# Side-chain swaps in a minibinder against a bacterial N-acetyltransferase domain

The target was a bacterial N-acetyltransferase domain-containing protein.

Target sequence: MVNLRPARESDLPYLIALAQRSWLSAFKESAPDEFVREWLARDFENEWYPKYWPEMTVAEIDGVVVGLVQPTKDEINGLWVDPAAQAQGVGTALLYHGEREIASAGYDRAWLSCSGFNPNARRFYLARGYRHVRSEAKPRAGGVIEEMCYYEFVLPRIHSSECPRSG

Starting minibinder sequence: MKKIKELFNILKKLLNIFKSSVQKGSKEAAEEALELFVKVLRKNKKEIPFFKKIIKDFIKAAEKYQKKTKSKKIKELIKEAKELLKEA

Predicted starting complex, target first:
């Protein structure tokens, strides 16, 4: 059973570790070596998570944190699932939670960006009805060009089994 | 000096990813972290003497995990890391 709750400060070491494992799993095989090397050389997660954990919701299985989502205004600004917890609906539960927070804040759509070097993330969002709206070329170290892919979804999300009164 | 600091950060981050992957039981992620660790050493042989402690720490952690899992891939990666350390 996937349980969602707000992040706590005591989650920080687990969030940082989760993000690092998840990033490496997502990019090691599909990204250029220099892109991975640039990430390895940075201390990004130790700078990001202490600052932004209050925006985050975590997913737990049996009391163990296995994922996070970071909705900021109308953006899904982060979504990571532990490689050890894949294929258990964690990513979908987190995404839909982030969408509900964005809708509750008064926005009529959610948006996000993901790296072209992460084809699994792109497939994940497309399968859940997100639409690719544009891409930008982002120069990186070592002559690498990263495609930043932007996606949108019109809110609120409607499942076929939901009451049609809103429709 | 910037290269030495950068390499230390890379090796440290890989060791941390390896250890957390072992804790979570993610054999695949642990193997990926160790594989990249050895690759970094292979590409930076001249700098290995500056990192003997962290390399030994990583090998020790990997040996403990290899004993539990009997992973042939981890065994081969440990052997290569030891050879690189010895050659430096």
């Amino acid at each position: 059973m996937v349980n969602l709750r707000p992040a706590r400060e005591s989650d920080l070491p687990y969030l940082i570790a989760l993000a690092q494992r998840s990033w490496l799993s997502a990019f090691k095989e599909s990204a250029p070596d220099e892109f991975v090397r640039e990430w390895l050389a940075r201390d990004f997660e130790n700078e990001w998570y202490p600052k932004y954990w209050p925006e985050m919701t975590v997913a737990e299985i049996d009391g163990v944190v296995v994922g996070l989502v970071q909705p900021t205004k109308d953006e899904i600004n982060g979504l990571w699932v532990d490689p050890a917890a894949q294929a258990q609906g964690v990513g979908t539960a987190l995404l839909y939670h982030g969408e509900r927070e964005i809708a509750s804040a008064g926005y009529d759509r959610a948006w996000l960006s993901c790296s072209g070097f992460n084809p699994n993330a792109r497939r994940f969002y497309l399968a859940r009805g997100y639409r690719h709206v544009r891409s930008e070329a982002k120069p990186r170290a070592g002559g690498v060009i990263e495609e930043m892919c932007y996606y949108e979804f019109v809110l609120p999300r409607i499942h076929s089994s939901e009451c049609p009164r809103s429709g | 000096m910037k290269k030495i600091k950068e390499l230390f950060n890379i090796l440290k981050k890989l060791l941390n990813i390896f250890k957390s992957s072992v804790q979570k039981g993610s054999k695949e992620a642990a193997e990926e972290a160790l594989e990249l660790f050895v690759k970094v050493l292979r590409k930076n042989k001249k700098e290995i003497p500056f990192f003997k402690k962290i390399i030994k720490d990583f090998i020790k952690a990997a040996e403990k995990y290899q004993k539990k899992t009997k992973s042939k891939k981890i065994k081969e990666l440990i052997k290569e890391a030891k050879e690189l350390l010895k050659e430096a």

All structures and outcomes described here were predicted by a computational model, and none has been verified in the laboratory.

Trial 1. Two swaps were made in the starting binder: Leu14 to Phe in helix 1 and Lys43 to Ala in helix 2. Leu14 had rested against the target's Leu40, and Lys43 had formed a salt bridge with the target's Asp33. Predicted affinity decreased sharply, and both swaps were discarded. Phe14 still met Leu40, but Ala43 made no lasting contact. Helix 1 gained polar links to the target's Gln20, Ala41 and Asp43, while losing its salt bridge to Arg37 and its hydrogen bond to Arg21. The bulkier ring may have shifted the helix, although its effect could not be separated from the loss of the lysine.

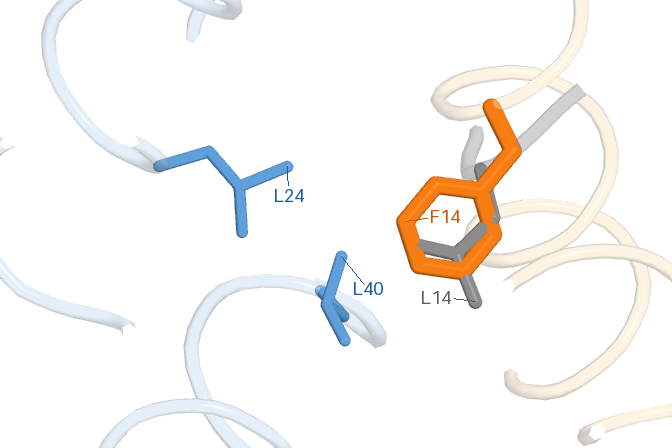
Leu14 to Phe beside the target's Leu24 and Leu40, with the old side chain in gray, the new one in orange and target residues in blue. Here and below, any dashes link polar atoms that lie close in one sampled model; the text counts only contacts that most of the models share.

Trial 2. In helix 1 of the starting binder, Glu6 was changed to Ile and Ser20 to Glu. Glu6 had paired with the target's Arg37 and leaned on its Ala41, while Ser20 had hydrogen-bonded to the target's Arg21. By the model, the variant was much less likely to bind, and it was dropped. Ile6 only grazed Ala41. Glu20 lay against the target's Ala17 and formed no salt bridge with Arg21, and the binder's Ile17 lost touch with the target's Leu24. Glutamate may have been too long for the space that suited serine, but either swap could have caused the decline.

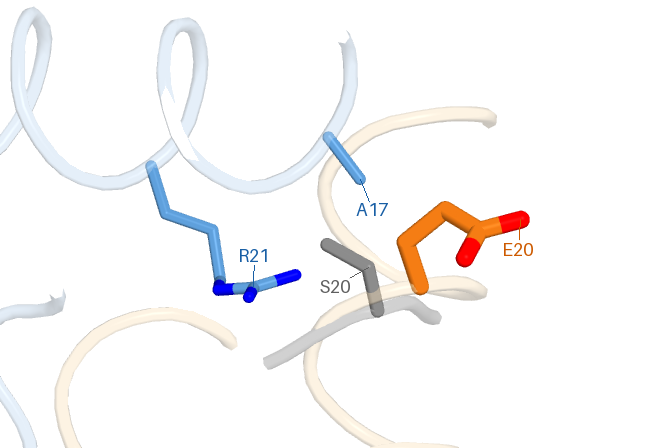
Ser20 to Glu, with the target's Ala17 and Arg21.

Trial 3. The starting binder received Ile10 to Leu in helix 1 and Glu35 to Lys in helix 2. Ile10 had sat against the target's Leu40 and Ala41, and Glu35 had formed a salt bridge with the target's Lys28. The pair was predicted to be severely damaging and was not kept. Leu10 touched Arg37 and Leu40 but no longer Ala41. Lys35 lost contact with the target, whose Lys28 paired with the binder's Glu28 instead. Repulsion between the lysines was a plausible cause, though the altered shape at position 10 may also have mattered.

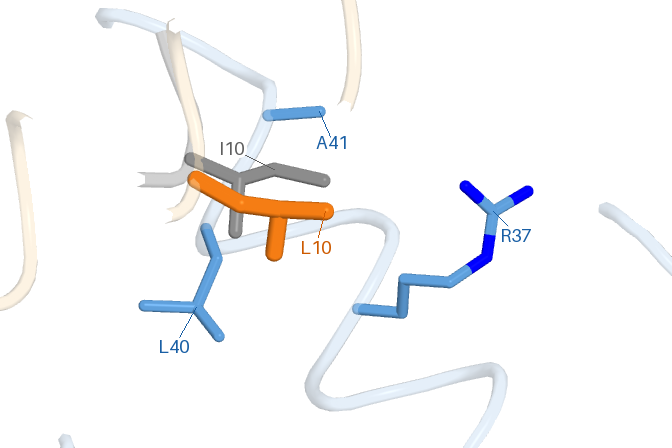
Ile10 to Leu, with the target's Arg37, Leu40 and Ala41.

Trial 4. Asn44, in the loop after the binder's helix 2, was swapped to Asp. The asparagine had made no sustained contact with the target. Predicted affinity was higher than for the starting binder, and this variant became the best design so far. Asp44 formed a salt bridge with the target's Arg37. Elsewhere, the binder's Asn9 hydrogen-bonded to the backbone of the target's Ala41 and its Lys24 paired with the target's Asp82, while its Lys43 left Asp33 and came near Arg37. Aspartate is about the size of asparagine, so the gain probably came from placing a negative charge beside the arginine without adding bulk.

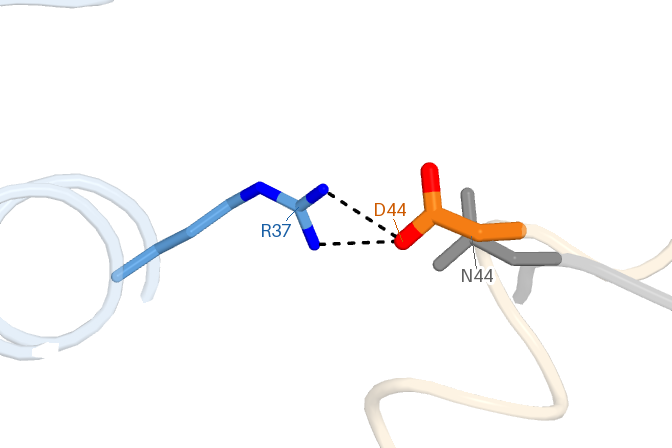
Asn44 to Asp, with the target's Arg37.

Trial 5. On the Asp44 design, Leu36 in helix 2 was changed to Val and Glu80 in helix 4 to Lys. In that design Leu36 had touched the target's Leu40, whereas Glu80 lay outside the interface. Predicted affinity increased, and both swaps were carried forward in the best design so far. Val36 nestled against the target's Leu24 and Lys28. The binder's Glu32 gained a hydrogen bond to the target's Ser25, and its Ile17 reached the target's Arg21, although the bond from Asn9 was lost. The smaller valine may have let helix 2 settle more snugly. Lys80 made no contact, but a contribution through overall charge could not be excluded.

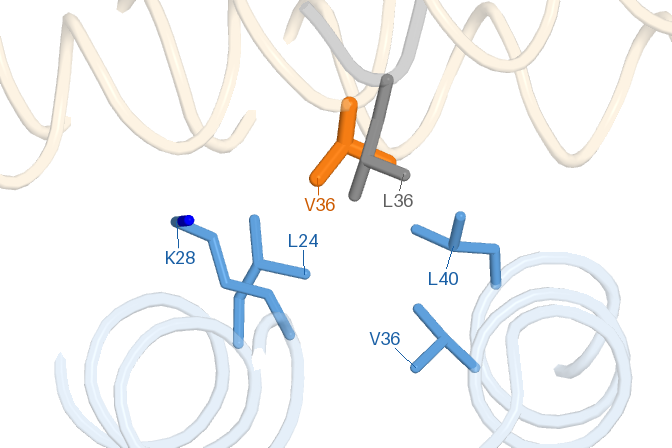
The binder's Leu36 to Val, with the target's Leu24, Lys28, Val36 and Leu40.

Trial 6. Ile10 to Thr and Ile17 to Phe were introduced in the binder's helix 1. Ile10 had lain against the target's Arg37, Leu40 and Ala41, and Ile17 against its Gln20, Arg21, Leu24 and Trp39. The variant was far less likely to bind, by the model, than the best design so far, and was rejected. It could not be placed reliably on the target, so its contacts were unknown. Threonine offers less hydrophobic surface and phenylalanine needs more room, and either could have spoiled a close fit.

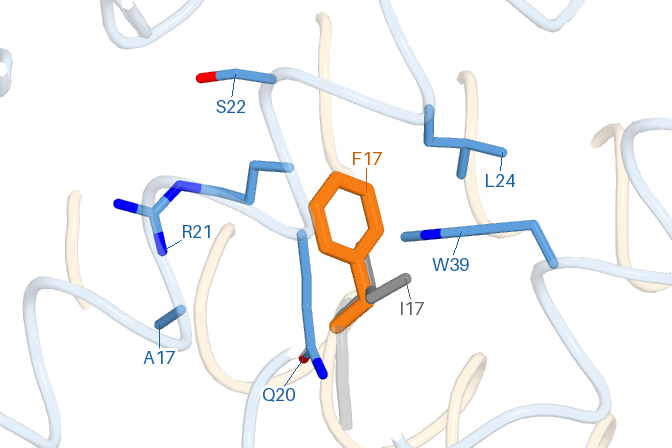
Ile17 to Phe, overlaid on the earlier design's pose, with the target's Ala17, Gln20, Arg21, Ser22, Leu24 and Trp39.

Trial 7. The binder's Glu6, which paired with the target's Arg37 and touched its Ala41, was swapped to Arg. The charge reversal was predicted to be tolerated but brought no advantage, so Glu6 stayed. Arg6 kept the Ala41 contact and formed a salt bridge with the target's Glu34, while lying near the like-charged Arg37. With both charges on offer at this part of the target, one ion pair apparently replaced another.

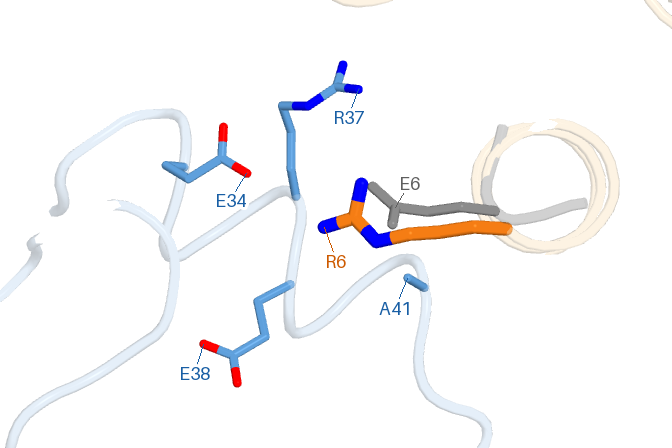
Glu6 to Arg, with the target's Glu34, Arg37, Glu38 and Ala41.

Trial 8. Lys24, in the binder's helix 1, was changed to Tyr. It had lain against the target's Arg21, despite their shared charge, and hydrogen-bonded to the backbone of the target's Val65. Predicted affinity was about the same as for the best design so far, which was retained. Tyr24 rested against the target's Tyr14 and Arg21. The new packing and the relief of repulsion may have offset the lost hydrogen bond.

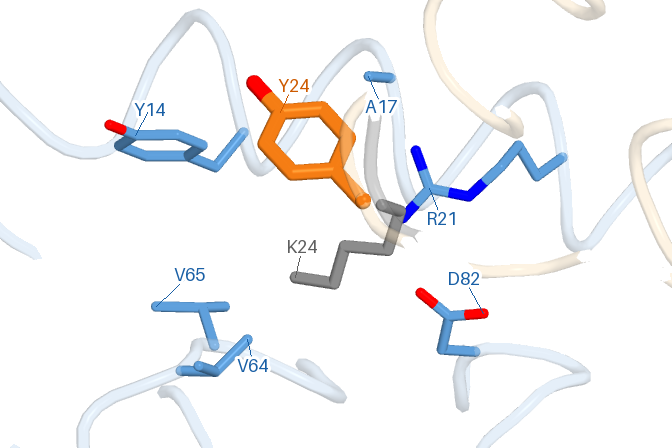
Lys24 to Tyr, with the target's Tyr14, Ala17, Arg21, Val64, Val65 and Asp82.

Trial 9. Ala29, in the binder's helix 2, was swapped to Ser. The alanine had only brushed the target's Arg21 and Pro83. By the model, the variant was about as likely to bind, and the swap was not adopted. Ser29 made the same faint contacts, and its hydroxyl evidently found no partner on the target.

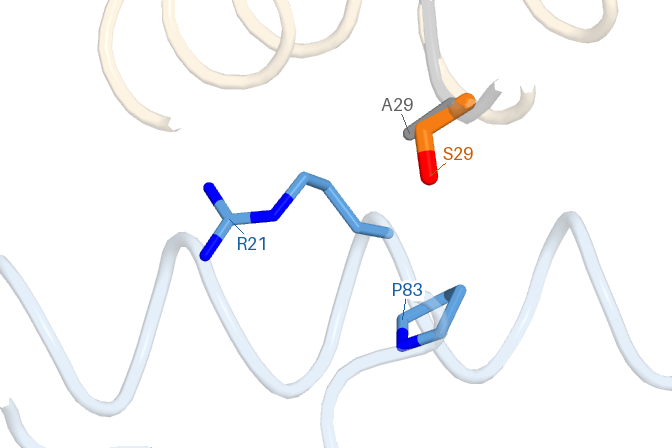
Ala29 to Ser, with the target's Arg21 and Pro83.

Trial 10. The binder's Lys24, with its contacts to the target's Arg21 and Val65 backbone, was changed to Ile. Predicted affinity hardly moved, and the lysine remained. Ile24 touched only Arg21. As with tyrosine, losing the hydrogen bond and losing the repulsion may have cancelled out, or neither may have counted for much.

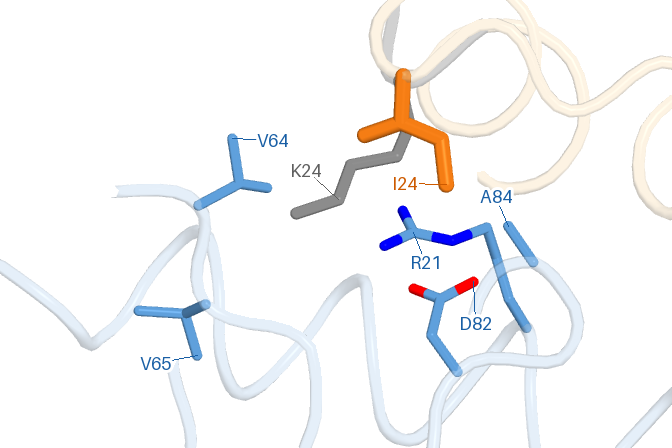
Lys24 to Ile, with the target's Arg21, Val64, Val65, Asp82 and Ala84.

Trial 11. Glu28, in the binder's helix 2, was swapped to Lys. In the best design so far it had no persistent partner on the target. The swap was predicted to be neutral and was set aside. Lys28 of the binder likewise stayed free, which suggested that charge mattered little at this position.

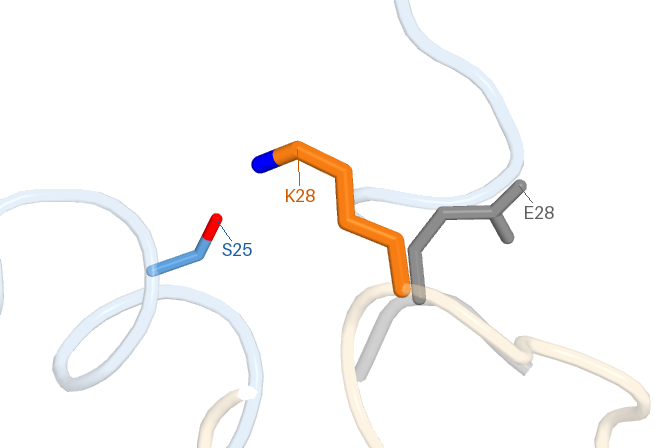
Glu28 to Lys, with the target's Ser25.

Trial 12. Ile74, in the binder's helix 4 and away from the target, was changed to Leu. Predicted affinity was essentially unchanged, and Ile74 was kept. Leu74 made no target contact either, and exchanging similar hydrophobic residues there presumably left the binding face undisturbed.

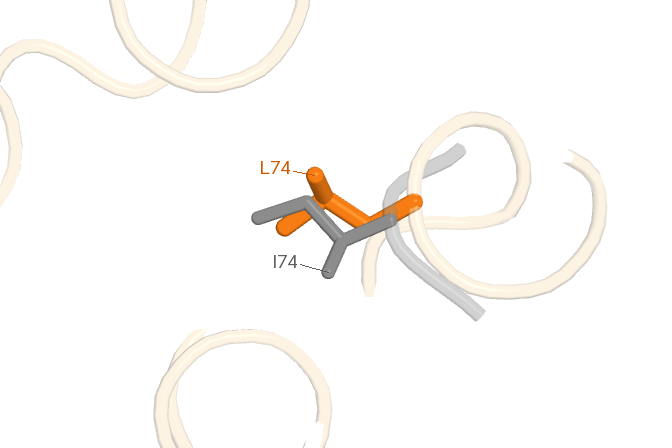
Ile74 to Leu, with no target residue near enough to be drawn.

Trial 13. Lys24 to Ile was combined with Phe51 to Ala in the binder's helix 3. Lys24 had contacted the target's Arg21 and Val65, while Phe51 had no regular target contact. The pair was predicted to be tolerated, with no gain over the best design so far, and was not carried forward. Ile24 again lay against Arg21, and Ala51 stayed out of the interface. Since Ile24 alone had been neutral, the ring at position 51 appeared unnecessary for predicted binding.

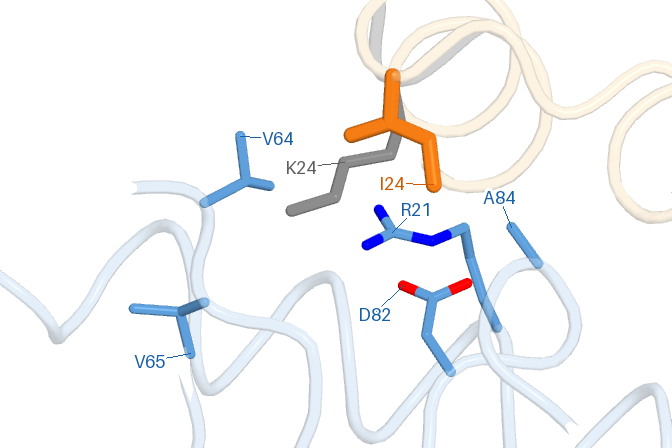
Lys24 to Ile, with the target's Arg21, Val64, Val65, Asp82 and Ala84.

Trial 14. In the binder's helix 2, Glu32 was swapped to Lys and Glu35 to Phe. Glu32 had hydrogen-bonded to the target's Ser25 and lain against its Lys28, with which Glu35 formed a salt bridge. Predicted affinity was far lower, and both glutamates were retained. The model found no dependable binding arrangement for the variant. Removing the acids around the target's Lys28 and adding a positive charge probably made that patch unfavorable. This agreed with trial 3, although Glu35 was not changed alone in either case.

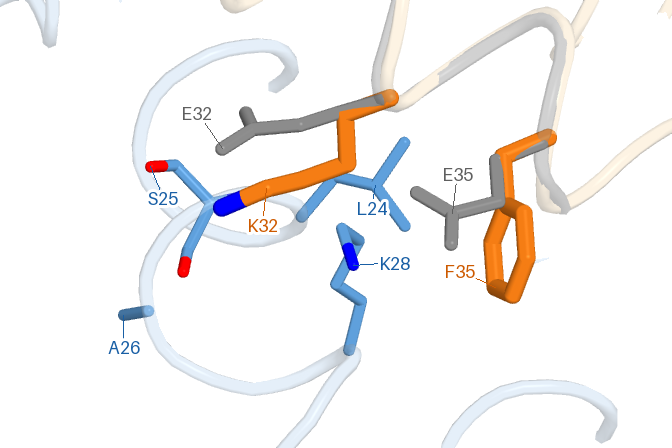
Glu32 to Lys and Glu35 to Phe, overlaid on the earlier design's pose, with the target's Leu24, Ser25, Ala26 and Lys28.

Trial 15. Lys5 to Glu in the binder's helix 1 was paired with Glu28 to Lys in helix 2. Neither original residue had held a contact with the target. Predicted affinity stayed level with that of the best design so far, and neither swap was kept. Glu5 remained free, and the new lysine only skimmed the target's Ser25. Both positions seemed too peripheral for their charges to matter.

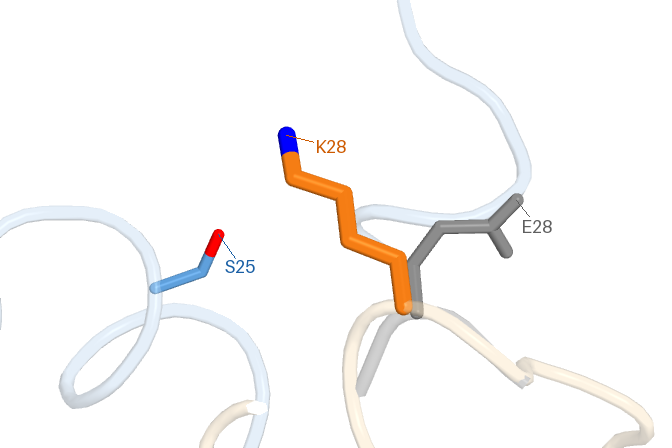
Glu28 to Lys, with the target's Ser25.

The best design overall was that of trial 5, which carried Leu36 to Val, Asn44 to Asp and Glu80 to Lys. Its interface was modelled with confidence, and its predicted affinity was much higher than that of the starting binder.

Final minibinder sequence: MKKIKELFNILKKLLNIFKSSVQKGSKEAAEEALEVFVKVLRKDKKEIPFFKKIIKDFIKAAEKYQKKTKSKKIKELIKKAKELLKEA

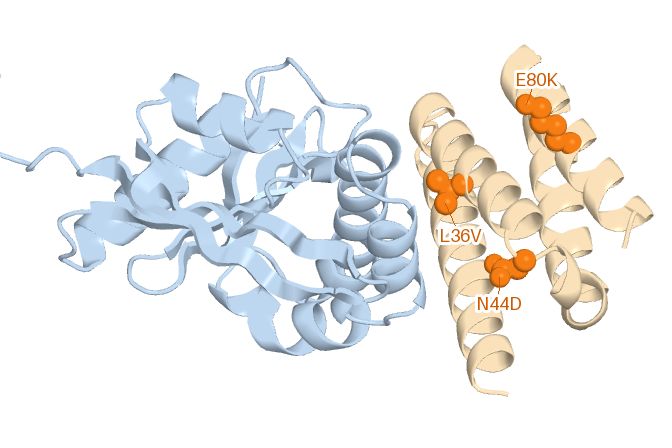
The whole final complex, with the target in pale blue, the binder in pale orange and the side chains that differ from the start as orange spheres.

Taken together, the predictions favored a binder whose first two helices laid aliphatic side chains against the target's Leu24, Trp39, Leu40 and Ala41. Ile10, Leu14, Ile17 and Val36 supplied this surface. Beside them, the binder's Lys13 bonded to the target's Glu45 and to the backbone of Trp39 and Arg42, though it was never varied. Around this core, the model favored an acid at binder position 44 facing the target's Arg37, the only gain traced to a single swap. It also favored keeping glutamates at 32 and 35 by the target's Ser25 and Lys28, and a small serine at 20 by Arg21. The binder's Lys39 and Lys43 completed the rim by pairing with the target's Asp33 and Glu34. Positions 6 and 24 accepted quite different side chains without predicted benefit.

The predictions argued against aromatic rings at binder positions 14 and 17, replacing Ile10, a glutamate at 20, and lysine at 32 or 35 opposite the target's Lys28. Each of these warnings rested on paired swaps, so the individual costs remained uncertain.